# An antibody Fv against a helical face of an efflux adaptor

An arginine sits at the heart of this site, where both chains of the starting antibody meet it. It belongs to a helical, positively charged surface of the target, the efflux RND transporter periplasmic adaptor subunit from an unclassified Raoultella.

Target sequence: MSDSIVLTGQIHARREVNLAFQLAGKIVAGPAEVGDEIKVGQIVARLENTTELNTCDAAQADLAAARAVLTQAQTNERRLAVLAKERAVSYMDYEDVERQMKTAREQVRAAGVPLGSAEAQLGYTVLRATADSVVVAKHAEVGEVVATGSQVITLAQHGGLDAYFDAPARLP

Starting design: VH: QVQLVQSGAEVKKPGSSVKVSCKASGYTFTDLRINWVRQAPGQGLEWMGEINPEDGETYYNEKFKAKATITADKSTSTAYMELSSLRSEDTAVYYCARGKETNLFVLEYWGQGTTVTVSS VL: DIQMTQSPSSLSASVGDRVTITCRASQDIDDELNWYQQKPGKAPKLLIYYTDKLQSGVPSRFSGSGSGTDFTFTISSLQPEDIATYFCQQDDRFPYTFGGGTKVEIK

Folding the sequences together gives this model.
């Protein structure tokens, strides 16, 4: 069967995927133009992200500060563990620095949560293709303010990812 | 991307020494401690010690305190472990590992391991 | 030092089976327990930290539970690529210590 895959333009017709931002904001780059070929992972549009970057930077600084406190507390705990074993300090003194180390450990864990949230928010300012695709429609322009979920671009994905969609159940 | 790349396998005679390297990339080397972990053939994992690359401060598992010397070079982003007075019991794979940024004691990144064989 | 006791030391199971590995600490370590997978000839890989937190990129068939001194690692449906040795590790207290490992094989 010559080009049997080709004869079924319906068979190798790609899924169309409508991409939208999960955040509201102003488009500052993209979308890609109709007819452009897009590779998996390629950025097809961006929102202005100054607030999201600043939140990430603040959360990262807070985590770094918490890590510095933990590093010092860990050093103190290790030093007093040796001294307590040598009977140069009381066990109660050791327990105090052990408690301080564990408190600092919890502060590092706590600082990781806002950082994770900020990184997710920053990631939402970028639209990426999930498969090799061709742009079939463009629904927004640079400078436009879009709402959460508003379509920005429609991609036709070609079959590098899911030959599965061309599944045998569909082909007579 | 965080990577830890270790020096190659070594074959050594008893009584000699060996220095294993661990080059770090993809993060600020001085922000996080480097850990060393030993695995003897067919055996489990043993934590050997750690270094804070910022100031060179080290702490060791007491079992390895007389055997291992851990150092770091900030300018090359490389940690080292030197094993002295090698014996056949020191035959093992030696790993470097770095903690997770949000859980410093959780070993998230590992080097590929360096096999040290001590044979007469 | 805190002693970490894993059981069993080895096990053999069929694809699709539920696999359970236990880890017991010689003293209370709260929830400060991590699980690593080591495939033959490879470095260990972090799977689970803080008892039950799944590391990014790790399949959801892996899980952990427990607290205090008794901890459990579970593979809900064993896959061929899960052939490995699994280690628990406490990070509650210096020096950090590992369990003896559990070798998992396919029947």
């Amino acid at each position: 069967m010559s080009d049997s895959i080709v004869l079924t333009g319906q068979i190798h017709a790609r899924r169309e995927v409508n991409l939208a931002f999960q955040l509201a904001g102003k488009i500052v780059a993209g979308p890609a133009e109709v007819g452009d070929e897009i590779k998996v992972g390629q950025i097809v549009a961006r929102l202005e992200n100054t607030t999201e970057l600043n939140t990430c930077d603040a959360a990262q600084a807070d985590l770094a500060a918490a890590r510095a406190v933990l590093t010092q507390a860990q050093t103190n705990e290790r030093r007093l563990a040796v001294l307590a074993k040598e009977r140069a300090v009381s066990y109660m003194d050791y327990e105090d620095v052990e408690r301080q180390m564990k408190t600092a450990r919890e502060q590092v864990r706590a600082a990781g949560v806002p950082l994770g949230s900020a990184e997710a928010q920053l990631g939402y300012t970028v639209l990426r293709a999930t498969a090799d695709s061709v742009v079939v429609a463009k629904h927004a322009e640079v400078g436009e303010v879009v709402a959460t979920g508003s379509q920005v671009i429609t991609l036709a994905q070609h079959g590098g990812l899911d030959a599965y969609f061309d599944a045998p159940a569909r082909l007579p | 991307q965080v990577q830890l790349v270790q020096s190659g396998a070594e074959v050594k005679k008893p009584g000699s020494s060996v220095k294993v390297s661990c080059k770090a990339s993809g993060y600020t080397f001085t922000d996080l401690r480097i850990n060393w972990v030993r695995q003897a053939p067919g055996q489990g994992l043993e934590w050997m010690g750690e270094i804070n690359p910022e100031d060179g401060e080290t702490y060791y598992n007491e079992k390895f305190k007389a055997k291992a010397t851990i150092t770091a070079d900030k300018s090359t982003s490389t940690a080292y472990m030197e094993l002295s007075s090698l014996r056949s019991e020191d035959t093992a794979v030696y790993y470097c590992a770095r903690g997770k940024e949000t859980n410093l004691f959780v070993l998230e990144y590992w080097g590929q391991g360096t096999t040290v064989t001590v044979s007469s | 030092d805190i002693q970490m006791t894993q059981s069993p030391s080895s096990l053999s199971a069929s694809v699709g089976d539920r696999v359970t590995i236990t880890c017991r600490a010689s003293q209370d370590i709260d929830d400060e327990l991590n699980w690593y997978q080591q495939k033959p000839g490879k470095a260990p890989k972090l799977l689970i930290y803080y008892t039950d937190k799944l590391q990014s990129g790790v399949p959801s068939r892996f899980s952990g539970s427990g607290s205090g001194t008794d901890f459990t690692f579970t593979i809900s449906s064993l896959q061929p690529e899960d052939i490995a040795t699994y280690f628990c590790q406490q990070d509650d207290r210096f020096p950090y210590t590992f369990g003896g490992g559990t070798k998992v094989e396919i029947k």

All structures and binding effects here come from computation, not measurement. Numbering is sequential along each chain. Binder residues carry the label VH or VL, and unlabelled residues are the target's. Each mutant is built on the running best, initially the starting design, and compared with it.

## The flanks around R78 and K102

Problem: What happens with Y to W at VH position 59 and D to Q at VL position 91?

Solution: The pair is predicted to weaken binding and is dropped. VH Y59 rests against R78, and VL D91 makes a backbone hydrogen bond with R105. Larger side chains may fit poorly, but the mutant has no reliable pose to show which change matters.

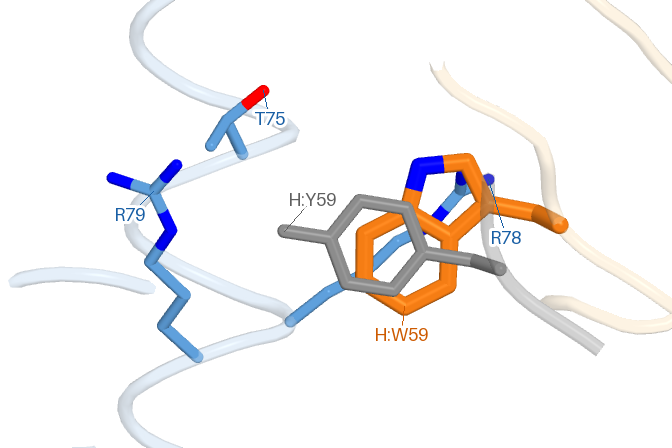
Y to W at VH position 59 near T75, R78 and R79, with the old side chain gray, the new one orange and target residues blue. Dashes in these pictures mark polar contacts in a single prediction; the text follows the consensus of the predictions, so the two can differ.

Problem: What about D to S at VH position 31 with D to I at VL position 92?

Solution: These changes are predicted to destabilize the complex, so the starting design stays. VH D31 only grazes R67, whereas VL D92 forms a salt bridge with K102. Losing that bridge is a plausible cost, though the mutant's contacts are uncertain and neither change is isolated.

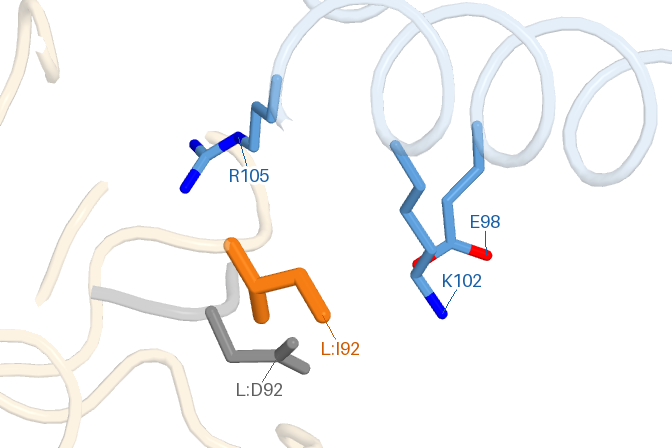
D to I at VL position 92, beside E98, K102 and R105.

Problem: How do Y to R at VH position 59 and L to K at VH position 104 fare?

Solution: They are predicted to weaken binding greatly and are discarded. VH Y59 lies against R78, and VH L104 against R67 and L70. The mutant cannot be placed with confidence, but both changes probably trade nonpolar contact for a positive charge beside an arginine.

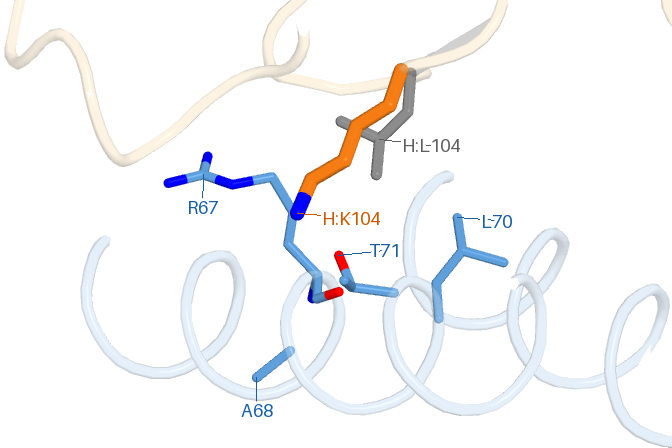
L to K at VH position 104, laid onto the earlier pose near R67, A68, L70 and T71.

Problem: What follows from E to K at VH position 57 and D to E at VL position 30?

Solution: This mutant is predicted to strengthen binding and becomes the running best. VL D30 hardly reaches K102, while the longer glutamate forms a salt bridge with it. VH K57 only brushes T75, giving up the hydrogen bond made by VH E57. Elsewhere, VH R33 gains a hydrogen bond to T71 and loses its packing against Q74, and VH E101 loses its bridge to R67. The new lysine pairing may outweigh these losses, but the credit belongs to both changes together.

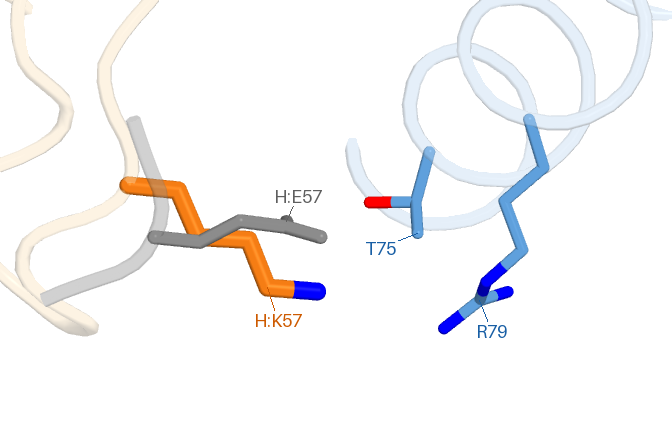
E to K at VH position 57, near T75 and R79.

Problem: What does E to L at VL position 30 do?

Solution: On its own, it is predicted to destabilize the complex severely, so VL E30 stays. Leucine cannot form the salt bridge with K102, and no dependable pose emerges. This suggests that the charge matters here.

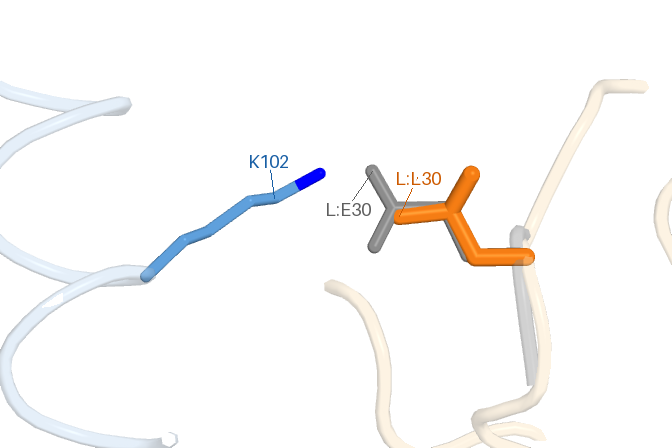
E to L at VL position 30, laid onto the earlier pose beside K102.

## The VH loops along the helices

Problem: What comes of G to P at VH position 99 and N to D at VH position 103?

Solution: Together they are predicted to stabilize the complex, and both carry forward. VH N103 merely skims R109, but the similarly sized aspartate bridges to R105 and R109. VH position 99 makes no lasting target contact before or after, though proline may stiffen the loop. VH E101 regains its bridge to R67, while VH T102 loses its packing against L63 and VL D92 loses a backbone hydrogen bond to R105.

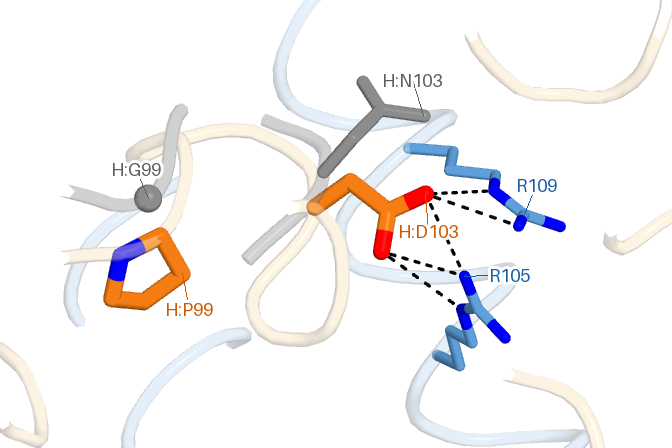
N to D at VH position 103 and G to P at VH position 99, with R105 and R109.

Problem: How does the design respond to Y to N at VH position 59 and D to N at VH position 103?

Solution: The combination is predicted to weaken binding sharply and is not kept. It removes the ring lying against R78 and the charge paired with R105 and R109. With no trustworthy pose, either loss or both could be responsible.

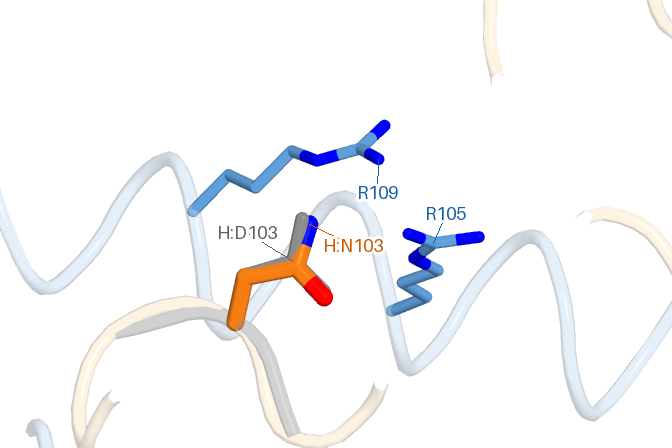
D to N at VH position 103, laid onto the earlier pose beside R105 and R109.

Problem: What is the effect of R to L at VH position 33 with Y to F at VH position 59?

Solution: Predicted binding is about the same, and the running best stands. VH R33 presses against Q74 but sits near the like charge of R78. Leucine removes that charge and most of the contact, effects that may cancel. VH F59 lies against T75 and R78, suggesting that the ring can serve without its hydroxyl.

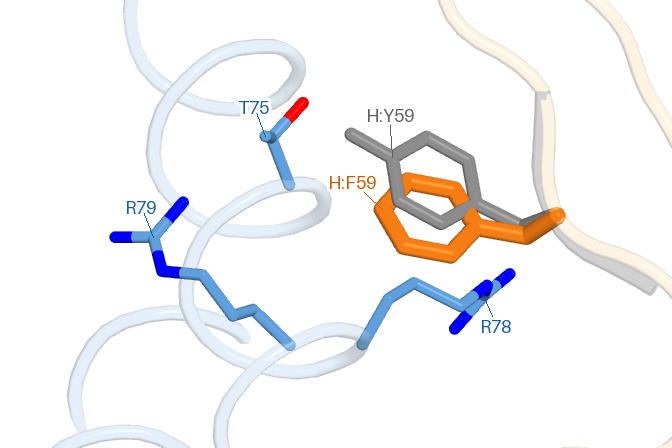
Y to F at VH position 59, near T75, R78 and R79.

Problem: What about E to D at VH position 101?

Solution: The change is predicted to leave stability essentially unaltered and is not adopted. The shorter acid loses the salt bridge with R67 and only brushes L63, R67 and V108. That bridge therefore seems to contribute little.

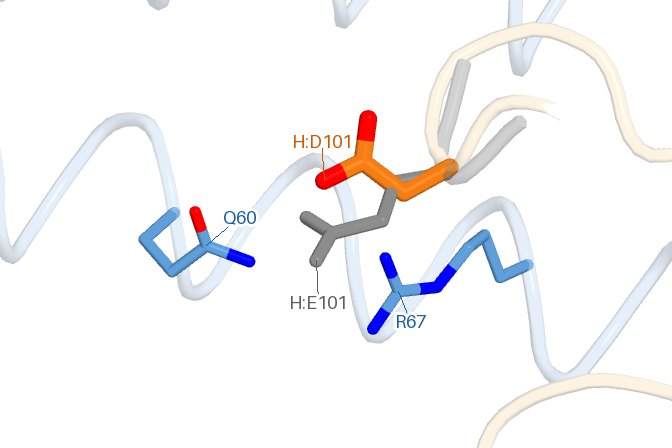
E to D at VH position 101, with Q60 and R67.

Problem: How do T to F at VH position 102 and D to P at VH position 103 fare?

Solution: They are predicted to destabilize the complex greatly and are dropped. VH T102 sits against G112, where a large ring may not fit. Proline removes the charge that pairs with R105 and R109 and may distort the loop. Both explanations are inferences, since the mutant's pose is uncertain.

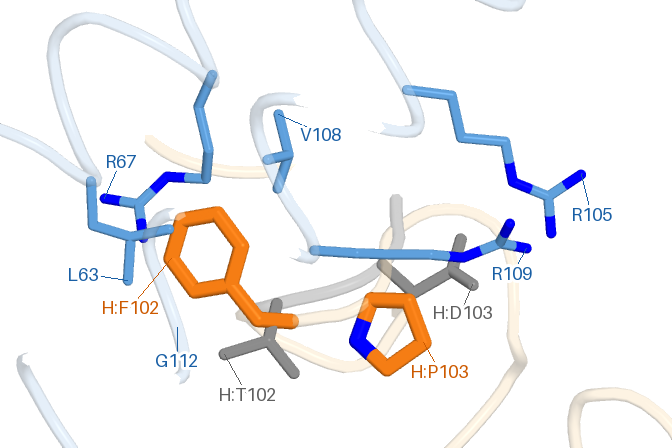
T to F at VH position 102 and D to P at VH position 103, laid onto the earlier pose near L63, R67, R105, V108, R109 and G112.

Problem: What does D to E at VH position 31 do?

Solution: It makes little difference to predicted binding, so VH D31 stays. In the running best this aspartate bridges to R67, and glutamate does the same. Either length apparently serves.

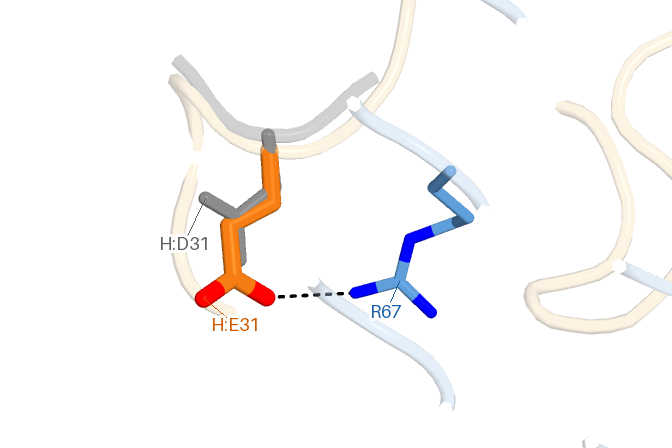
D to E at VH position 31, beside R67.

Problem: What happens with E to I at VH position 50 and T to A at VH position 102?

Solution: This mutant is predicted to weaken binding greatly and is set aside. Isoleucine cannot keep the salt bridge from VH E50 to R78, and alanine offers G112 less surface than threonine. No reliable pose is available to separate these possible costs.

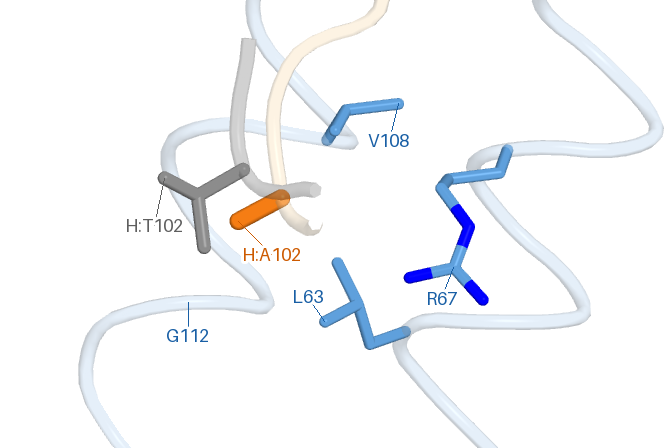
T to A at VH position 102, laid onto the earlier pose near L63, R67, V108 and G112.

## CDR-L3 and the VH edge

Problem: What follows from F to M at VL position 94?

Solution: This change is predicted to stabilize the complex and joins the running best. Both side chains lie against R78, and flexible methionine may fit it better. The contacts do not explain the gain, however: VH D31 and VH E101 lose their bridges to R67, and VH E50 loses its bridge to R78.

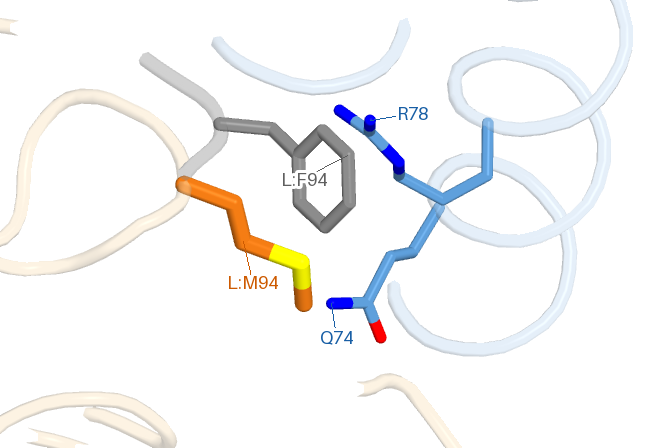
F to M at VL position 94, beside Q74 and R78.

Problem: What comes of N to S at VH position 52 and E to A at VH position 101?

Solution: Binding is predicted to hold roughly steady, and neither change is kept. VH N52 only grazes T71, and serine makes no persistent contact. VH A101 loses the hydrogen bond to Q60 but keeps the backbone hydrogen bond with R67, again suggesting that the glutamate side chain is dispensable.

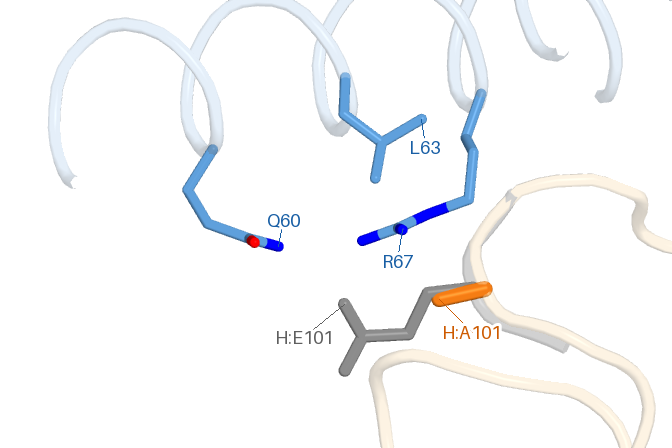
E to A at VH position 101, near Q60, L63 and R67.

Problem: What is the effect of D to S at VL position 91 with D to E at VL position 92?

Solution: The pair is predicted to destabilize the complex severely, leaving the running best in place. VL D91 now holds R105 by a salt bridge as well as a backbone hydrogen bond, and VL D92 bridges to K102. Serine removes a charge and glutamate may misplace another, but the mutant cannot be positioned well enough to tell.

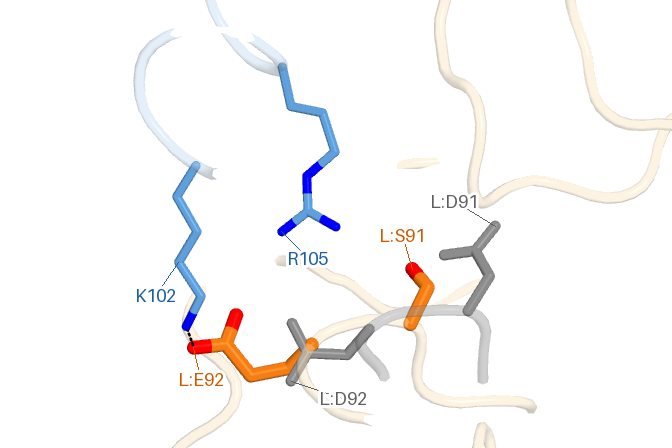
D to E at VL position 92 and D to S at VL position 91, with K102 and R105.

## The whole interface

The overall best design carries E to K at VH position 57, G to P at VH position 99, N to D at VH position 103, D to E at VL position 30 and F to M at VL position 94. Together these changes are predicted to strengthen binding greatly over the start, and the interface is modelled with confidence.

Final design: VH: QVQLVQSGAEVKKPGSSVKVSCKASGYTFTDLRINWVRQAPGQGLEWMGEINPEDGKTYYNEKFKAKATITADKSTSTAYMELSSLRSEDTAVYYCARPKETDLFVLEYWGQGTTVTVSS VL: DIQMTQSPSSLSASVGDRVTITCRASQDIEDELNWYQQKPGKAPKLLIYYTDKLQSGVPSRFSGSGSGTDFTFTISSLQPEDIATYFCQQDDRMPYTFGGGTKVEIK

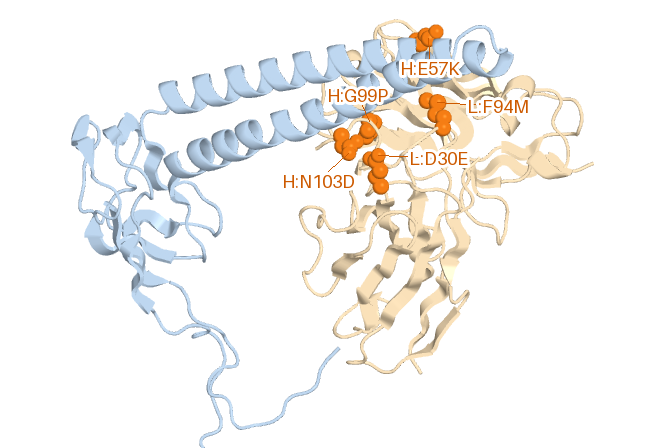
The whole final complex, with the target pale blue, the binder pale orange and side chains that differ from the start as orange spheres.

The predictions favor acids facing the target's basic patch. VL E30 pairs with R99 and K102, VL D92 with K102, VL D91 with R105, and both VH D103 and VL E32 with R105 and R109. The evidence is cleanest for VL E30, the only one of these changed alone.

They also favor uncharged packing partners: tyrosine or phenylalanine at VH position 59 and methionine at VL position 94 against R78, and VH L104 against R67 and L70. VH F105 covers L70, Q74 and R105, and VL Y50 meets R109, though neither is varied. VH E50, which ends up hydrogen bonded to Q74, and VH T102 against G112 seem worth keeping, while VH positions 31, 33, 52 and 101 allow some latitude.

The predictions disfavor stripping acids from around K102, R105 and R109. With less certainty, because the changes come in pairs, they also argue against positive charges at VH positions 59 and 104, and against extra bulk or proline at VH positions 102 and 103, respectively.